# Side-chain chemistry at a nanobody interface with a receiver domain

A surface that mixes carboxylates with aromatic and aliphatic side chains poses a chemical problem: a binder must cover the nonpolar groups without stripping water from charges that it cannot pair. The site studied here, on the Cyclic-phosphate processing Receiver domain-containing protein, was of this kind. All structures and rankings below came from computational prediction, and none from measurement.

Target sequence: MKVFLDDERATPEGWVRTYWPEEVIALLENGQVTELSLDHDLGDDAHGTGYTVLLWLEEQVATRGFVPPLLKVHSANSSARVKMEAAIASIARLAGRMG

Starting nanobody (VHH) sequence: EVQLVESGGGVVQPGGSLRLSCAASGFTISKYRMYWYRQAAGIERELIASIFENGQTIYVDSVKGRFTISRDNSENTMYLQMNSLRAEDTGLYYCAAVTLAGGRKKSYWGQGTLVTVSS

Here is the predicted structure of the unmutated complex.
Amino acid sequence: MKVFLDDERATPEGWVRTYWPEEVIALLENGQVTELSLDHDLGDDAHGTGYTVLLWLEEQVATRGFVPPLLKVHSANSSARVKMEAAIASIARLAGRMG
Amino acid sequence: EVQLVESGGGVVQPGGSLRLSCAASGFTISKYRMYWYRQAAGIERELIASIFENGQTIYVDSVKGRFTISRDNSENTMYLQMNSLRAEDTGLYYCAAVTLAGGRKKSYWGQGTLVTVSS
């Protein structure tokens, strides 16, 4: 499935909407996510951001060889986009080392 | 008027079961993302389960295999079946509903129902 994490934009056709990082992580753990598109700002930073998901993914790829989905960022927050793209690059390097 | 009312909480021994209900009024439950959250004393509210508009369900690891979320669209009610209860499951259980309205997230919360797991 293609998963869309956002609290404002309309859900793209054929995508599954999520509102919070915990929903995305639960779907990822089920092994059904093929593609993931992330906003950063979800309306309550204490409840987490799109970056929360990427940190979780990085840890799982590094420690247990989790196979990441195709990752995209659709955030308009330019500083958040920079750090999220860096995390995606890190995840790709880690996943490449594991084959 | 949008309302969510939880019920079914109580005192139960470890290993026991409870069934929580979340009765919704003022909206159609199948058009909203529905959640169960819990809050233990001194801890922030945590998501434990969600049922999606299409009926797909998700659970956090700590409740997988023990809790089952479901809904009855004809009664406009969501449920949480809690089995194999542990002391760490003690807390105030909330249902919540979320949708997009006018390009913005809208959230509604119930008042909570207390679950106490004690021997």

Residues were numbered sequentially along each chain, without an antibody numbering scheme. Each design added one mutation to the incumbent, the best design up to that point, and was compared with it.

## CDR1 and CDR2 along the target helix

The CDR1 mutation Y35L ranked worse than the starting design. Tyrosine had rested against target E23 and hydrogen-bonded to it, whereas leucine only grazed it, and binder Y37 lost contact with target H47. A shorter side chain with no hydroxyl probably had little to offer the carboxylate.

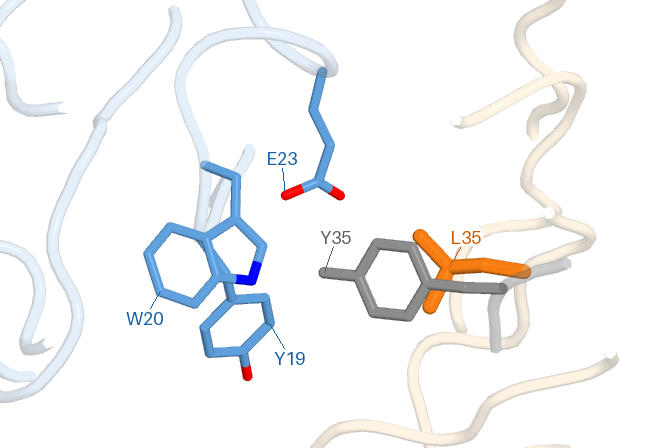
Y35L near target Y19, W20 and E23, with the old side chain gray, the new one orange and target residues blue. Throughout, dashed lines are the polar contacts of just the one model drawn; the text follows the consensus of the predictions, so the two can differ.

Q56L, in CDR2, ranked better and became the incumbent. Glutamine had brushed target M1 and L27, and leucine made similarly faint contact with target V16 and L27. An aliphatic side chain may have suited this nonpolar edge, although such light contacts explained little.

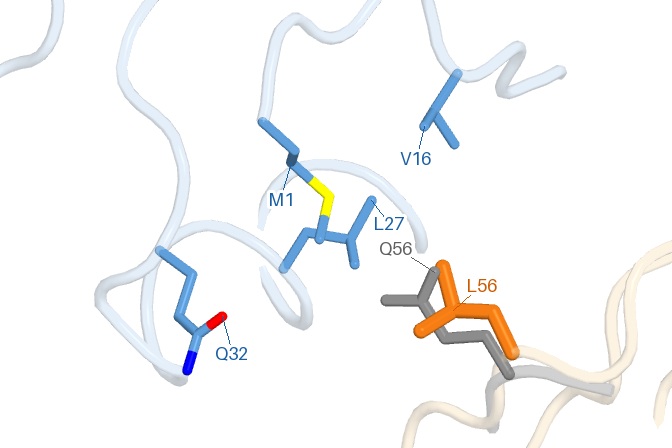
Q56L with target M1, V16, L27 and Q32.

## CDR3 and CDR1 at the acidic loop and adjacent strand

With L100Q in CDR3, the design ranked worse. Leucine had lain against target D7, R17 and Y19. Glutamine instead contacted target E8 and hydrogen-bonded to R17 and the backbone of D7 and E8, while binder K105 lost its backbone bond to target D7. The new polar bonds apparently did not compensate for the lost packing against the target Y19 ring.

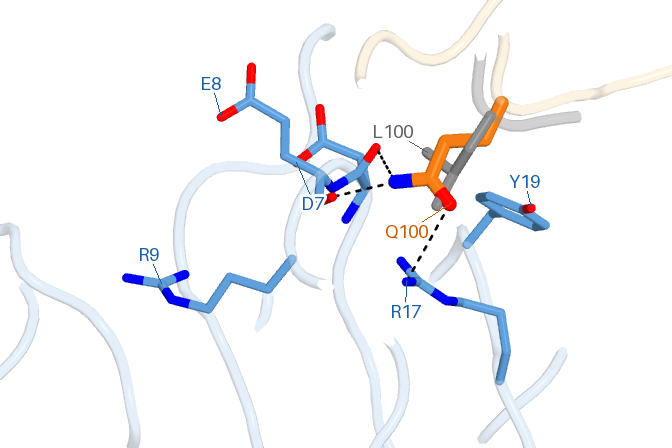
L100Q among target D7, E8, R17 and Y19.

R33Y, in CDR1, also ranked worse. Like arginine, tyrosine contacted target Y19 and hydrogen-bonded to the backbone of target R17, but it could not form the salt bridge to target E23. That loss seemed to outweigh new hydrogen bonds from binder Y37 to target E22 and from the binder L100 backbone to target Y19.

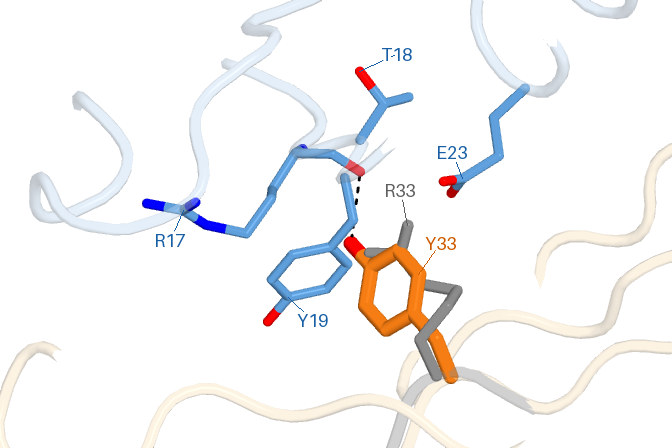
R33Y with target R17, T18, Y19 and E23.

The design carrying G103V in CDR3 ranked worse. Glycine had skimmed target E8, valine skimmed both D7 and E8, and binder Y37 gained a hydrogen bond to target E22. These contacts did not explain the result, though the loop may have needed glycine's backbone freedom.

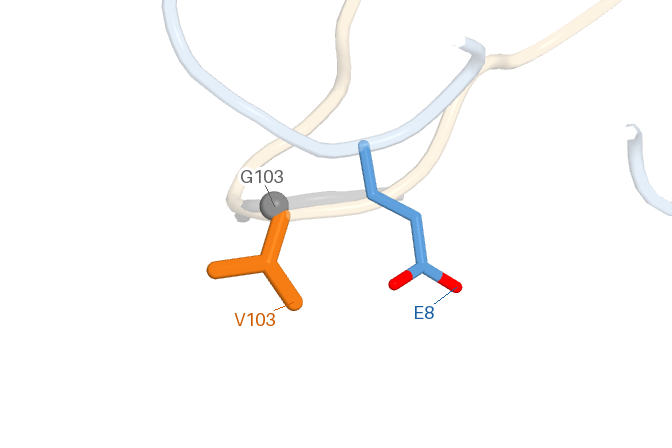
G103V beside target E8.

Reversing a CDR1 charge with R33E ranked far worse. Glutamate still touched target Y19, but it lost the bond to the target R17 backbone and placed a negative charge beside target E23. Repulsion in place of a salt bridge was the likely cost.

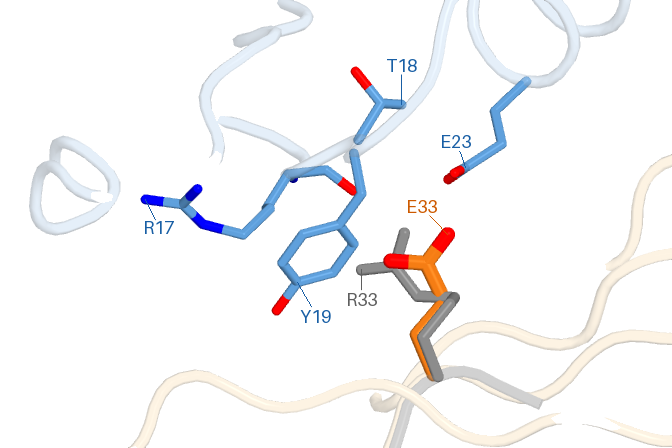
R33E with target R17, T18, Y19 and E23.

K31D, another charge reversal in CDR1, ranked better and was carried forward with Q56L. Neither lysine nor aspartate made lasting contact with the target, although binder Y35 newly settled against target W20. The effect was presumably indirect, since no contact at position 31 accounted for it.

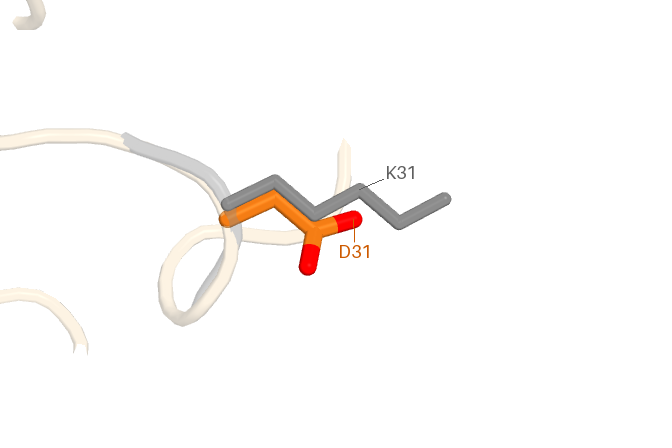
K31D, with no target residue close enough to be drawn.

## CDR2 and the nonpolar patch

I58M, in CDR2, ranked worse than the new incumbent. Isoleucine had spanned target E23, A26 and L27 on the helix. Methionine kept the first two but lost L27, and the backbone bond between binder K105 and target D7 disappeared. The flexible, unbranched chain may have fitted the helix less snugly.

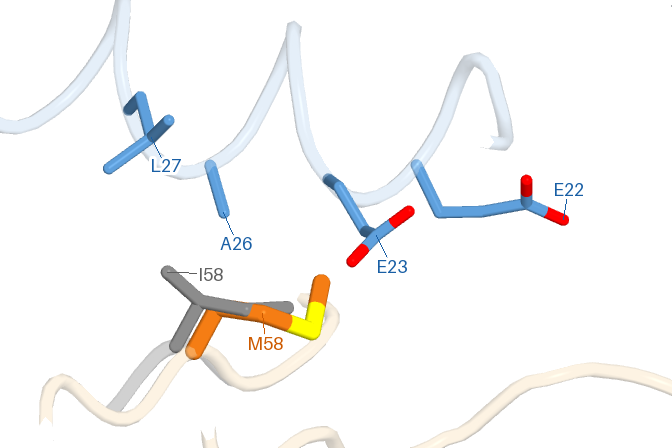
I58M against target E22, E23, A26 and L27.

The isomeric mutation I58L ranked worse as well. Leucine retained target A26 and L27 but gave up E23. Binder Y37 traded its contact with target H47 for a hydrogen bond to target E22, and binder F52 parted from target T18. Together with I58M, this suggested that isoleucine's shape mattered beyond its hydrophobicity.

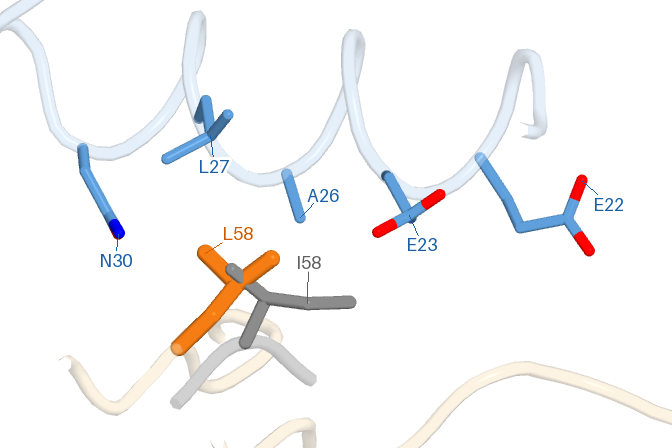
I58L against target E22, E23, A26, L27 and N30.

F52H produced a design that ranked worse. The CDR2 phenylalanine had covered target V16, T18 and L27, whereas histidine only brushed target V16 and R17. Binder I58 lost target E23 and A26, and binder Y35 lost target W20, although framework residues gained contacts. A smaller, more polar ring probably filled this patch poorly and unsettled its neighbors.

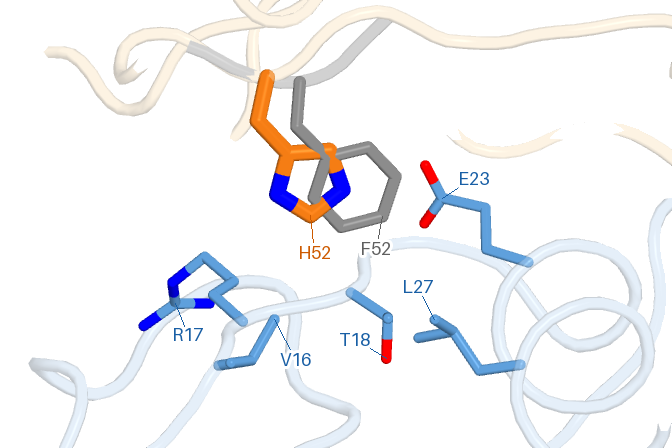
F52H with target V16, R17, T18, E23 and L27.

L56F ranked far worse, so leucine stayed. Phenylalanine turned glancing contacts with target M1 and L27 into fuller packing, but binder F52 lost target T18. The larger ring may have disturbed the seating of CDR2, though the contacts did not explain so large a drop.

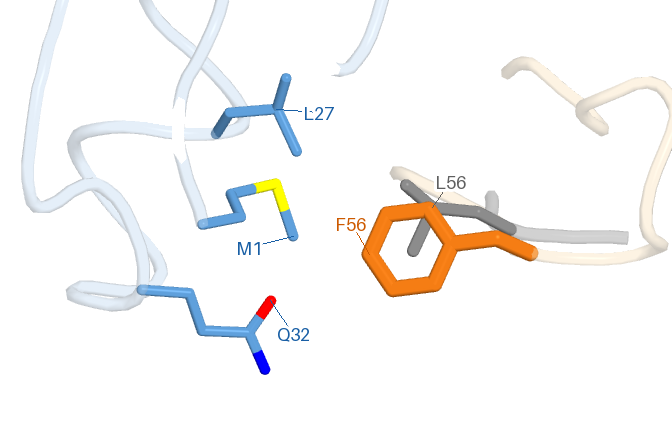
L56F near target M1, L27 and Q32.

## CDR1 and CDR3 around target Y19

When R33Y was repeated on the incumbent that now included K31D, it ranked far worse. No reliable bound arrangement was predicted, so tyrosine's contacts could not be compared with those of arginine at target R17, Y19 and E23. The direction agreed with the earlier design, but the penalty was larger.

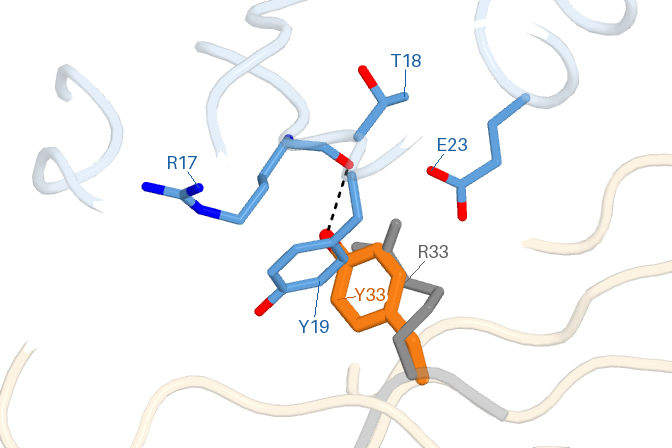
R33Y and the surrounding target residues R17, T18, Y19 and E23.

Removing a CDR3 side chain with K105G ranked worse. Lysine had stretched across target D7, Y19 and W20 and hydrogen-bonded to the backbone of target L42. Glycine preserved only the bond between its own backbone and that of target D7. The side chain thus appeared to contribute more than was recovered by new contacts of binder Y37 with target H47 and binder R104 with target E8.

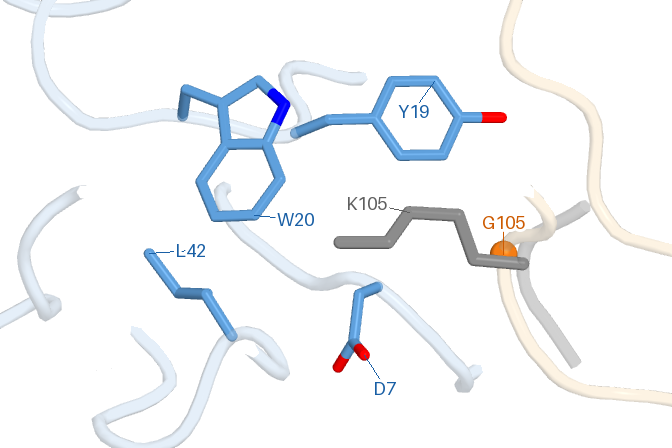
K105G with target D7, Y19, W20 and L42.

The L100E design ranked far worse. Glutamate formed a salt bridge with target R17 in place of leucine's packing against target R17 and Y19, and binder K105 lost its backbone bond to target D7. The ion pair probably could not repay the loss of nonpolar contact and the cost of bringing another carboxylate toward the target's acidic loop.

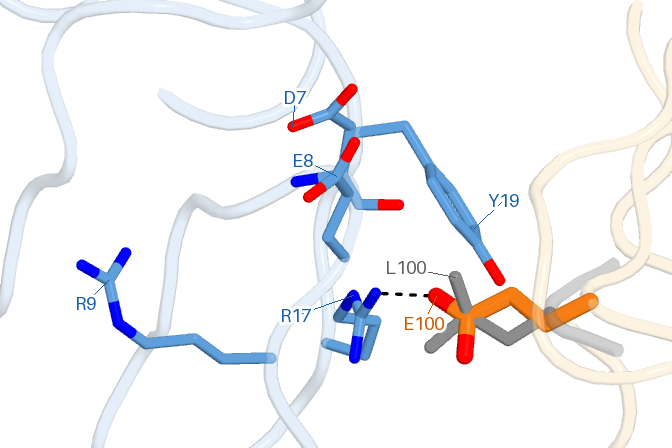
L100E among target D7, E8, R9, R17 and Y19.

V98L, also in CDR3, ranked better and joined Q56L and K31D in the incumbent. Both valine and leucine rested against target Y19, so the visible changes lay elsewhere. In the binder framework, Y37 gained a hydrogen bond to target H47, and L47 came to lie against the same histidine. Binder K105 gained a salt bridge with target D7 while losing its backbone bond there and its contact with target Y19. The longer side chain may have adjusted how the nanobody sat on the site.

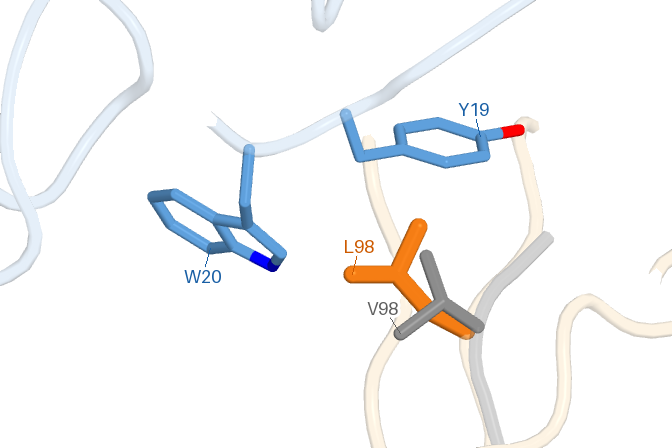
V98L beside target Y19 and W20.

Against this incumbent, the charge-preserving mutation R33K ranked far worse. Lysine reproduced arginine's contacts with the target: the R17 backbone bond, the Y19 packing and the E23 salt bridge. However, binder Y35 lost target W20, and binder Y37 left target H47 for E22. Positive charge alone was evidently insufficient, perhaps because arginine's flat guanidinium group set a geometry that an amine could not.

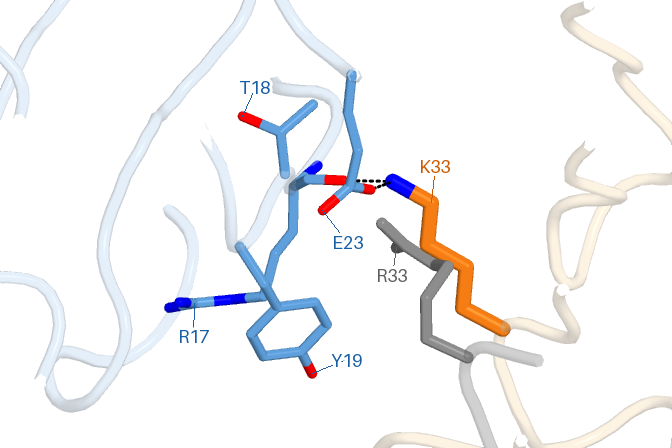
R33K with target R17, T18, Y19 and E23.

R33T likewise ranked far worse. The short threonine scarcely reached target Y19 and made neither of arginine's polar links to target R17 and E23. As with lysine, binder Y35 and Y37 lost target W20 and H47, respectively, suggesting that position 33 helped to place its neighbors.

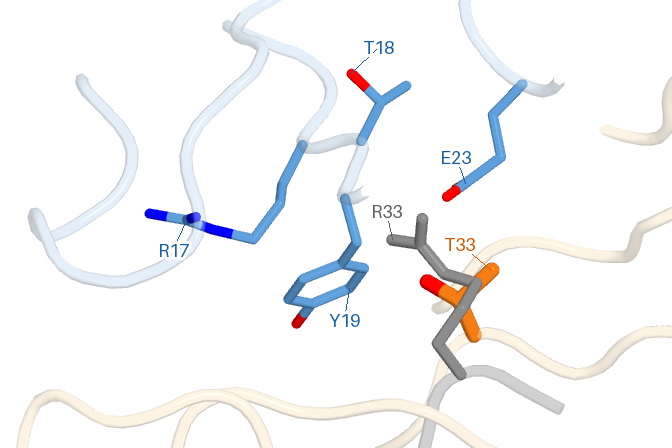
R33T with target R17, T18, Y19 and E23.

An aliphatic replacement, R33I, ranked far worse too. The prediction gave no dependable complex from which to read contacts. Isoleucine's side chain could supply neither a hydrogen bond to target R17 nor a charge for target E23, which was a plausible cause.

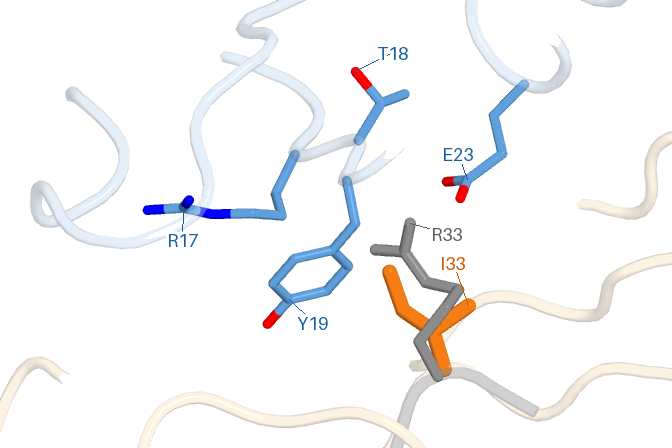
R33I with target R17, T18, Y19 and E23.

Repeated in the presence of V98L, L100E again ranked far worse. Leucine had contacted target D7, E8, R17 and Y19. Glutamate lay against target R17, formed a salt bridge with it and made a backbone hydrogen bond to target Y19, but lost the other packing. Every polar replacement tried here therefore pointed to a preference for nonpolar bulk.

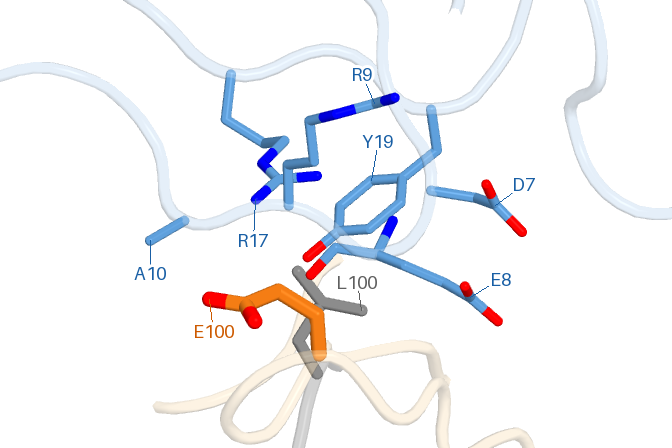
L100E among target D7, E8, R9, A10, R17 and Y19.

## The interface as a whole

The best design combined K31D, Q56L and V98L. It ranked far better than the starting nanobody, and its interface was predicted with confidence.

Final sequence: EVQLVESGGGVVQPGGSLRLSCAASGFTISDYRMYWYRQAAGIERELIASIFENGLTIYVDSVKGRFTISRDNSENTMYLQMNSLRAEDTGLYYCAALTLAGGRKKSYWGQGTLVTVSS

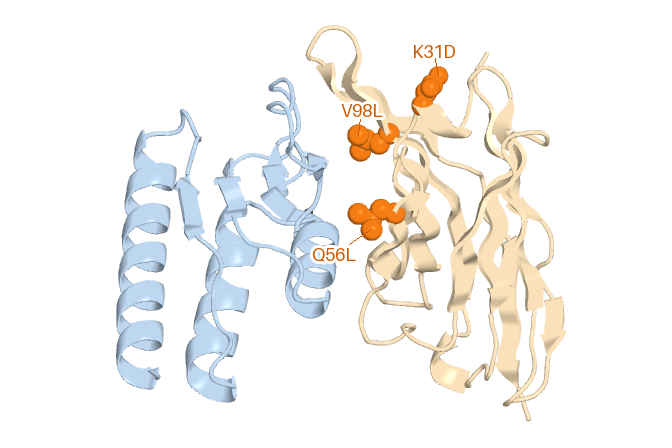
The whole final complex, with the target pale blue, the binder pale orange and side chains that differ from the start as orange spheres.

The predictions favored arginine at binder position 33 above all, linking the target's R17 backbone, Y19 ring and E23 carboxylate. They also favored tyrosine at 35 as a hydrogen-bond partner for target E23, and a long lysine at 105 reaching target D7 and L42. Binder Y37 and L47 extended the interface to target H47, but were never varied.

Nonpolar contacts depended on shape. The preferred binder residues were phenylalanine at 52 and isoleucine at 58 around target L27, and leucines at 98 and 100 around target Y19. At the binder's periphery, leucine at 56, aspartate at 31 and glycine at 103 were preferred, for less evident reasons.

The predictions disfavored every tested replacement of binder R33, including lysine, as well as polar or acidic side chains at 100, histidine at 52 and phenylalanine at 56. An added hydrogen bond or salt bridge at position 100 was a poor trade for well-fitted nonpolar packing.